The target is a CSD domain-containing protein from Chloroflexota.

Target sequence: MPYRDTWATCEKCGKQFIFTVEEQRRLNDLGFGVETPSLCPDCLRAEELTPGPHDGVVKWYDPDKGYGFIIQRSGNEIFFHRSGIGVTGPDRLRIKDGARVSYRVAPSGKGPQAVDVVPLEEEEGGPE

Starting antibody Fv, numbered sequentially along each chain: VH: QVQLQESGPGLVKPSETLSLTCTVSGFIIGNYALHWVRQAPGKGLEWLGVISPFEPPSYNTPFTSRLTISVDTSKNQFSLKLSSVTAADTAVYYCAREDSPSALHWGQGTLVTVSS VL: EIVLTQSPDFQSVTPKEKVTITCRASQSVGTDLHWYQQKPDQSPKLLIKHATTLESGIPSRFSGSGSGTDFTLTINSLEAEDAATYYCQQMVNGPVTFGQGTKLEIK

Co-folded model of the target and the binder:
């Protein structure tokens, strides 16, 4: 499927920006939806610091180290500790590299971190 | 953008303490494992130690009595102190961040010469 | 301590040739072995992580293979800019260790 550069207007700041083919590929490769964004990159990054909830993709999680990172839609990453995983028992094994997750952002002494991290169901109309 | 930059004196006298600072940007310093590695001129890479989230520092065995690694989250800095230096401690010193489990993203490096 | 031994220590190579560098670990590291490129007067740059995964932005002529104790870095069609020293690295058990390095020079 060929992607095409698409003009968009930020709903928050009014800035016009291009939703590039490169960005569309990146979002598709991570498993996000490839819909025209409602926020420009700067406003999206600011939105991603709010409590949420938000969608992301686990960049990596190391159960032995007890922490990992989530790739945010913007391409930034946010830290999470195992105590922030919002599922128990066998469902915790679904929190692994490449997993689609929902999370909230909470402050900490070391800056923002993801909490209430739960896996997303790919078949329930999540991002394409 | 992730950046790490080492700084400190380029020249240190024998028996004194070598002190280096790594200033970071583009990430929250306290949430990553942070390493020091050095490379003597014309030689290979030698790991010095790490400070990881939720754990005290861990040091390579030859350095356990001389090395201190610490983090200052308010300044986005972490540091190395190596006491009782000799000419054998002359090297380029690198700070590094774990980018994936066990893989490293390196700073620019800084040369420290130990000489009278 | 896990010792990583690279082979060869040095190789003089011609552009467009295939180059193979090996790294042998004294104990199994599973797939947790990483490859770095270091050009003169520069810091090391991550090429391959976890034995086989190409880092973003690295040319596809680079590839990695292996698991356990025996690992290979391959450059399928050498470019002049690939002249550098290459290091393998592990951090599975004990101290972080690096291979002794493999220096590639262009003939």
């Amino acid at each position: 499927m060929p992607y095409r550069d698409t003009w968009a207007t930020c709903e928050k700041c009014g800035k016009q920006f291009i939703f590039t083919v490169e960005e569309q590929r990146r979002l598709n490769d991570l498993g996000f939806g490839v819909e025209t964004p409602s926020l420009c990159p700067d406003c999206l990054r600011a939105e991603e610091l709010t409590p949420g909830p938000h969608d992301g993709v686990v960049k990596w999680y190391d159960p032995d180290k007890g922490y990992g990172f989530i790739i945010q839609r913007s391409g930034n990453e946010i830290f999470f500790h195992r105590s922030g995983i919002g599922v128990t028992g066998p469902d915790r094994l679904r929190i692994k590299d490449g997993a689609r997750v929902s999370y909230r952002v909470a402050p900490s002494g070391k800056g923002p971190q993801a909490v209430d991290v739960v896996p997303l169901e790919e078949e329930e109309g999540g991002p394409e | 953008q992730v950046q790490l930059q080492e700084s400190g004196p380029g020249l240190v006298k024998p028996s004194e303490t070598l002190s280096l600072t790594c200033t970071v940007s583009g990430f929250i310093i306290g949430n990553y494992a942070l390493h020091w590695v050095r490379q003597a001129p014309g030689k290979g890479l030698e790991w010095l130690g790490v400070i990881s989230p939720f754990e005290p520092p861990s040091y390579n065995t030859p350095f356990t009595s001389r090395l201190t690694i610490s983090v200052d989250t308010s300044k986005n800095q972490f540091s190395l102190k190596l006491s009782s230096v000799t000419a054998a401690d002359t090297a380029v010193y690198y700070c590094a961040r774990e980018d994936s489990p066990s893989a490293l993203h390196w700073g620019q490096g800084t040369l420290v010469t130990v000489s009278s | 301590e896990i010792v990583l031994t690279q082979s060869p220590d040095f190789q003089s190579v011609t552009p467009k040739e295939k180059v193979t560098i090996t790294c042998r670990a004294s104990q199994s590291v599973g797939t947790d072995l990483h490859w770095y490129q270091q050009k003169p007067d520069q810091s090391p740059k991550l090429l391959i992580k976890h034995a086989t995964t190409l880092e973003s932005g690295i040319p596809s002529r680079f590839s990695g293979s292996g698991s356990g104790t025996d690992f290979t870095l391959t450059i399928n069609s050498l470019e002049a800019e690939d002249a550098a020293t290459y290091y393998c690295q592990q951090m599975v058990n004990g101290p972080v260790t690096f291979g002794q390095g493999t220096k590639l020079e262009i003939k």

All structures and binding effects here are computed estimates that experiments would need to confirm.

Trial 1 makes the swap heavy-chain N31R, replacing an asparagine in CDR-H1 that rests against target F69 and F79. The variant scores below the starting design and is set aside. It yields no reliable model of the complex, but a long, charged arginine may be a poor match for those two aromatic rings.

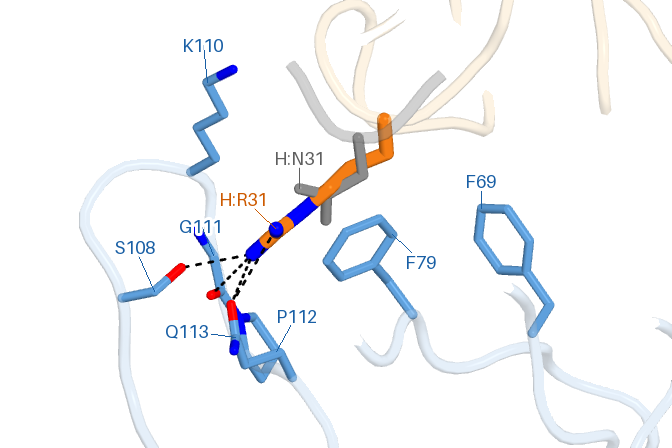
Heavy-chain N31R near target F69, F79 and K110, with the old side chain in gray, the new one in orange and target residues in blue. Only one of the repeated predictions is pictured each time, with dashes for its possible hydrogen bonds; the discussion ignores those that don't recur across predictions.

Trial 2 tests heavy-chain S52E in CDR-H2, where the serine makes no consistent contact with the target. The calculation strongly favors the swap, and this variant becomes the best design so far. The glutamate forms a salt bridge with target K65 and a hydrogen bond with target Y67, probably because it has the reach and charge that serine lacks. Elsewhere, heavy-chain N31 gains a hydrogen bond to the backbone of target K110, while heavy-chain D99 loses its salt bridge with target K59.

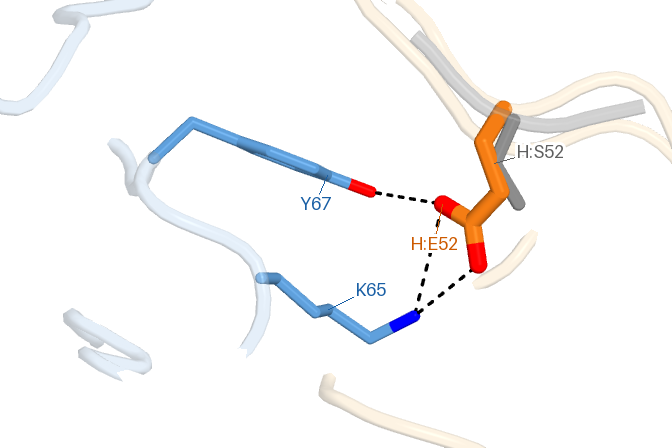
Heavy-chain S52E with target K65 and Y67.

Trial 3 combines heavy-chain F54H and S100I. The CDR-H2 phenylalanine lies against target Y67, F79 and H81, and the CDR-H3 serine just grazes target W60. The pair scores far below the best design so far and is dropped. No dependable pose emerges. A smaller, more polar histidine might weaken the aromatic packing, but either swap could be responsible.

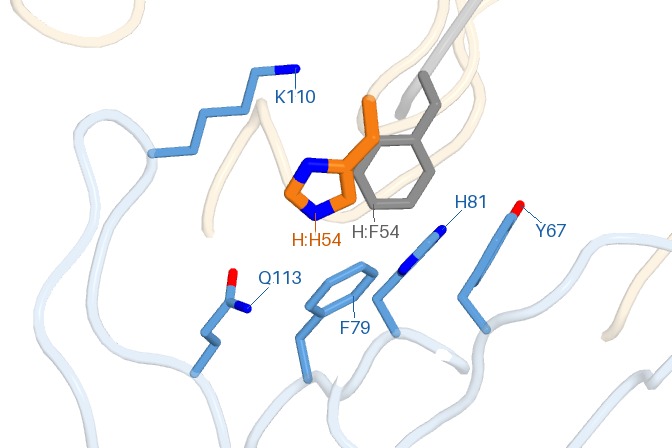
Heavy-chain F54H with target Y67, F79 and H81.

Trial 4 introduces heavy-chain P101N, changing a CDR-H3 proline that sits against target W60. This is predicted to be very damaging, so the proline stays. The new contacts cannot be modelled with confidence. Proline both restricts the backbone and offers a nonpolar ring to the tryptophan, and asparagine plausibly fails to replace either role.

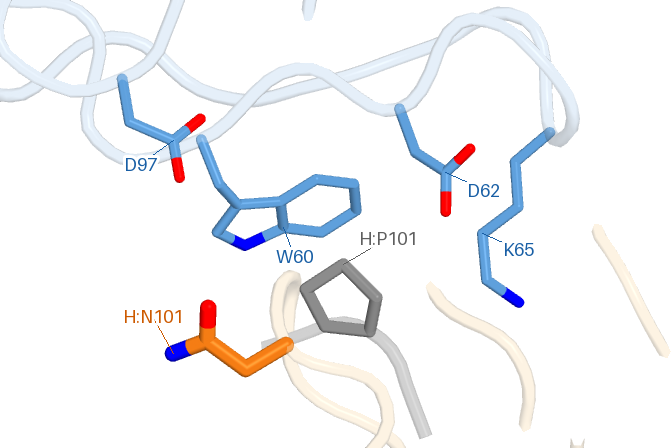
Heavy-chain P101N, overlaid on the earlier design's pose, with target W60, D62 and K65.

Trial 5 pairs heavy-chain F54L with S100G, again changing the ring that meets target Y67, F79 and H81 and the serine at the edge of target W60. The combination is disfavored by the calculation and is not kept. Leucine retains only the contact with target H81, and glycine still brushes target W60. Heavy-chain D99 regains its salt bridge with target K59 but loses its backbone hydrogen bond to target W60, and heavy-chain N31 loses its bond to target K110. Reduced aromatic packing and a looser CDR-H3 are both possible causes.

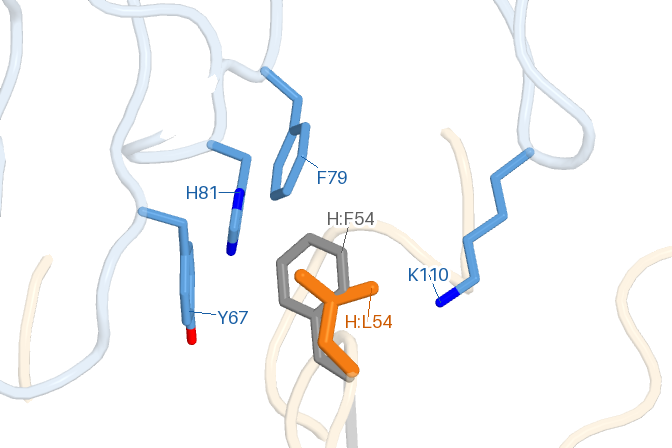
Heavy-chain F54L with target Y67, F79 and H81.

Trial 6 moves to CDR-L3 with light-chain P95R, where the proline has no stable target contact. The variant scores above the best design so far and takes its place. Arginine makes no stable contact either, but heavy-chain P101 now also lies against target D62 and K65. The effect may be indirect, through the positioning of CDR-H3, since no direct contact explains it.

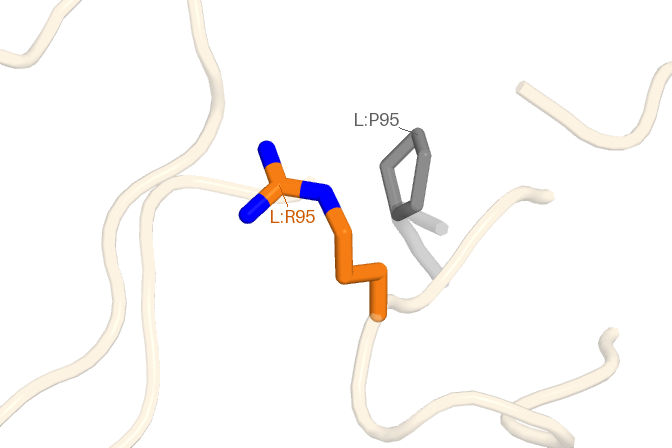
Light-chain P95R, with no target residue near enough to be drawn.

Trial 7 makes two swaps, heavy-chain N31F and light-chain M91G. At this stage the asparagine touches target F79 and hydrogen-bonds to the backbone of target K110, while the CDR-L3 methionine only skims target K65. Together the swaps are predicted to be advantageous, and both are carried forward. The phenylalanine nestles among target F69, F79, K110, G111 and P112, heavy-chain G30 gains a backbone hydrogen bond to target K110, and the new light-chain glycine has no persistent target contact. A broad nonpolar ring seems well suited to this patch, although its contribution cannot be separated from that of the light-chain swap.

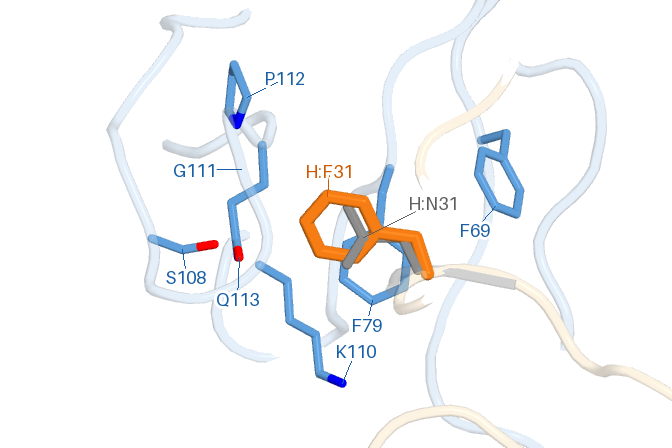
Heavy-chain N31F with target F69, F79, K110, G111 and P112.

Trial 8 tests heavy-chain Y32W in CDR-H1. The tyrosine leans on target F69 and forms a hydrogen bond with target E77. The calculation strongly disfavors the swap, and tyrosine is retained. Tryptophan touches both target residues, but the hydrogen bond is gone. This suggests that a larger ring is no substitute for a hydroxyl placed beside the glutamate.

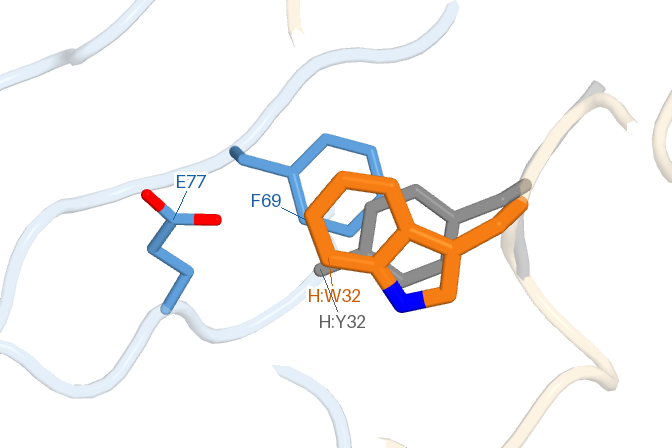
Heavy-chain Y32W with target F69 and E77.

Trial 9 joins heavy-chain I28K with S100I. The CDR-H1 isoleucine lightly touches target K110, G111 and P112, and the serine by now rests against target W60. Scoring far below the best design so far, the variant is discarded. The lysine finds no steady partner, while the new isoleucine keeps the contact with target W60. A positive charge near target K110 could be unfavorable, as could a branched side chain in CDR-H3, but the contacts do not settle the matter.

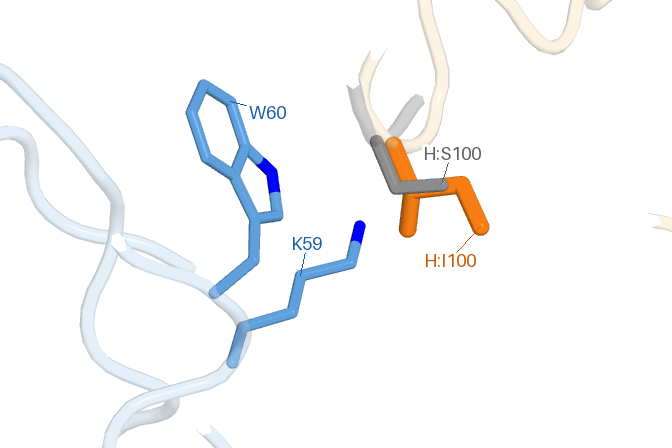
Heavy-chain S100I with target K59 and W60.

Trial 10 applies heavy-chain G30Y and P101V. The backbone of the CDR-H1 glycine hydrogen-bonds to target K110, and the proline contacts target W60, D62 and K65. The pair is predicted to be highly damaging, and neither swap is kept. There is no trustworthy pose to inspect. Glycine allows unusual backbone angles and proline restricts them, so either replacement could reshape a contacting loop.

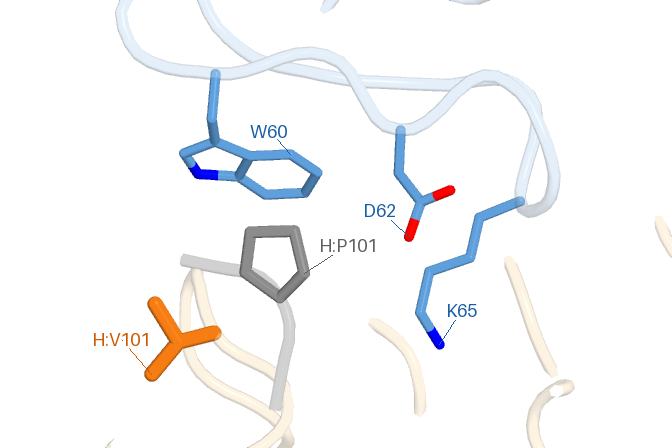
Heavy-chain P101V with target W60, D62 and K65.

Trial 11 makes the single swap heavy-chain S100F, at the serine lying against target W60. It is strongly disfavored by the calculation, so serine remains. The phenylalanine reaches target W60, D62 and K65, but the antibody shifts on the target. Heavy-chain F31 loses touch with target P112, heavy-chain E52 loses its hydrogen bond to target Y67, and heavy-chain E98 loses its salt bridge with target K65. The bulky ring appears to gain local contacts at the expense of interactions across all three heavy-chain loops.

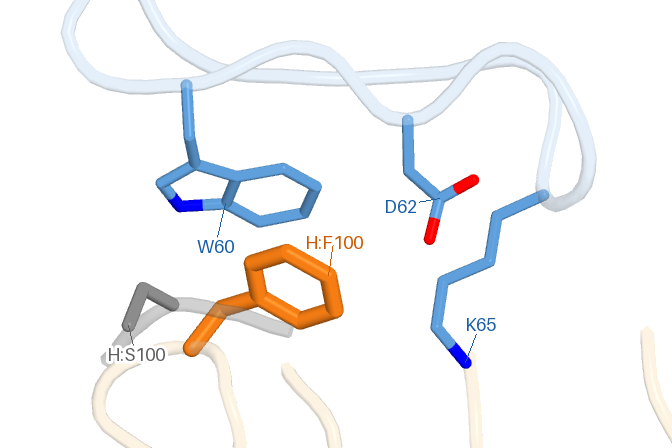
Heavy-chain S100F with target W60, D62 and K65.

Trial 12 changes two CDR-H1 neighbors with heavy-chain Y32I and A33W. The tyrosine engages target F69 and E77, whereas the alanine only just reaches target Y67. This variant scores far below the best design so far and goes no further. Its pose is uncertain. Isoleucine lacks the tyrosine's ring and hydroxyl, and tryptophan may be too large for the alanine's space, so either swap or both may contribute.

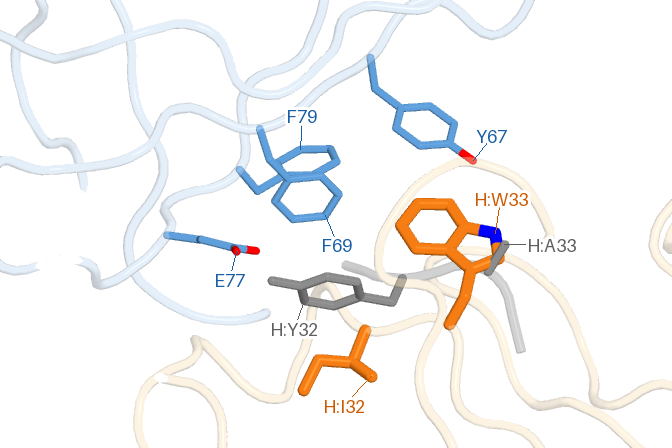
Heavy-chain Y32I and A33W with target Y67, F69, E77 and F79.

Trial 13 combines heavy-chain F31D and Y32F. The existing phenylalanine covers target F69, F79 and the stretch from K110 to P112, and the tyrosine touches target F69 while bonding to target E77. The swaps are predicted to be very damaging together and are left behind. Aspartate keeps contact with target F69 and F79 and forms a salt bridge with target K110, but loses target G111 and P112. Heavy-chain F32 still meets target F69 but has no hydroxyl for target E77.

Elsewhere, heavy-chain I28 settles against target K110, heavy-chain R97 is no longer close to the like charge of target K59, and heavy-chain D99 loses its backbone hydrogen bond to that lysine. The improved charge pairing apparently cannot make up for the lost packing and hydrogen bonds, though each swap's share is unknown.

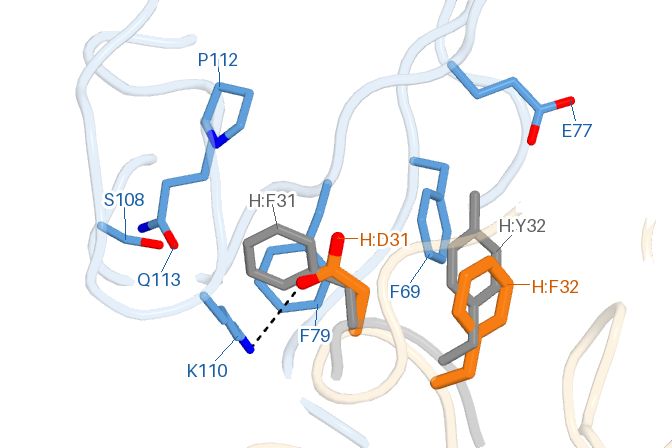
Heavy-chain F31D and Y32F with target F69, E77, F79, K110 and P112.

Trial 14 tests heavy-chain P53K, replacing a CDR-H2 proline that rests on target Y67. The calculation strongly disfavors it, and the proline is kept. Lysine contacts target F79 instead, while heavy-chain G30 loses its backbone hydrogen bond to target K110 and heavy-chain F31 loses contact with target P112. Exchanging a compact ring for a long, charged side chain probably disturbs the fit of neighboring CDR-H1 as well.

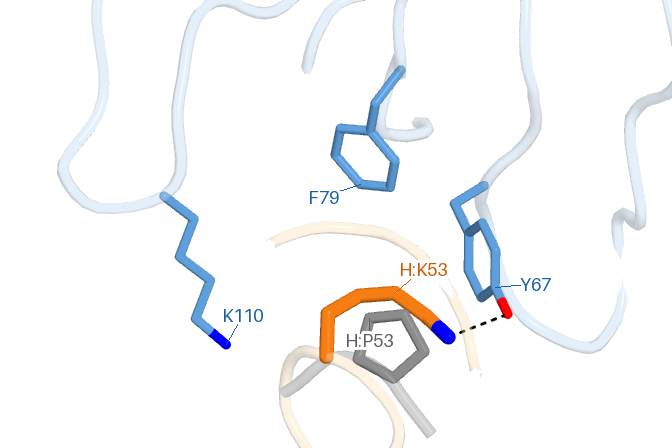
Heavy-chain P53K with target Y67, F79 and K110.

The best design overall is the variant from trial 7, which carries heavy-chain N31F and S52E with light-chain M91G and P95R. It scores far above the starting design, and its interface is modelled with confidence.

Final sequence: VH: QVQLQESGPGLVKPSETLSLTCTVSGFIIGFYALHWVRQAPGKGLEWLGVIEPFEPPSYNTPFTSRLTISVDTSKNQFSLKLSSVTAADTAVYYCAREDSPSALHWGQGTLVTVSS VL: EIVLTQSPDFQSVTPKEKVTITCRASQSVGTDLHWYQQKPDQSPKLLIKHATTLESGIPSRFSGSGSGTDFTLTINSLEAEDAATYYCQQGVNGRVTFGQGTKLEIK

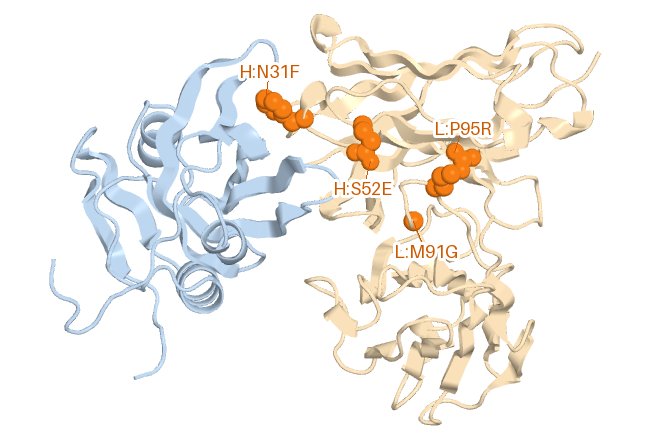
The whole final complex, with the target in pale blue, the antibody in pale orange and the side chains that differ from the start as orange spheres.

Against this target, the predictions favor heavy-chain loops that cover the exposed aromatic residues with rings and supply polar partners around them. Heavy-chain F31 and F54 meet target F79 and K110, with the former extending to target F69 and P112, while heavy-chain P53 and P101 rest on target Y67 and W60, respectively. Tyrosine is preferred at heavy-chain position 32, where it serves both target F69 and E77. Glutamates at heavy-chain positions 52 and 98 pair with target K65, and the first gives the largest predicted gain of any single swap. Heavy-chain G30 and D99 add backbone hydrogen bonds, and a small serine suits heavy-chain position 100. Any benefit from light-chain G91 and R95 appears to be indirect.

The predictions argue against arginine at heavy-chain position 31, tryptophan at 32, lysine at 53, phenylalanine at 100 and asparagine at 101. Replacing heavy-chain F54 and placing aspartate at heavy-chain position 31 also look unfavorable, although both are tested only alongside other swaps. A new contact tends to be favored when it leaves the surrounding ring packing and hydrogen bonds in place.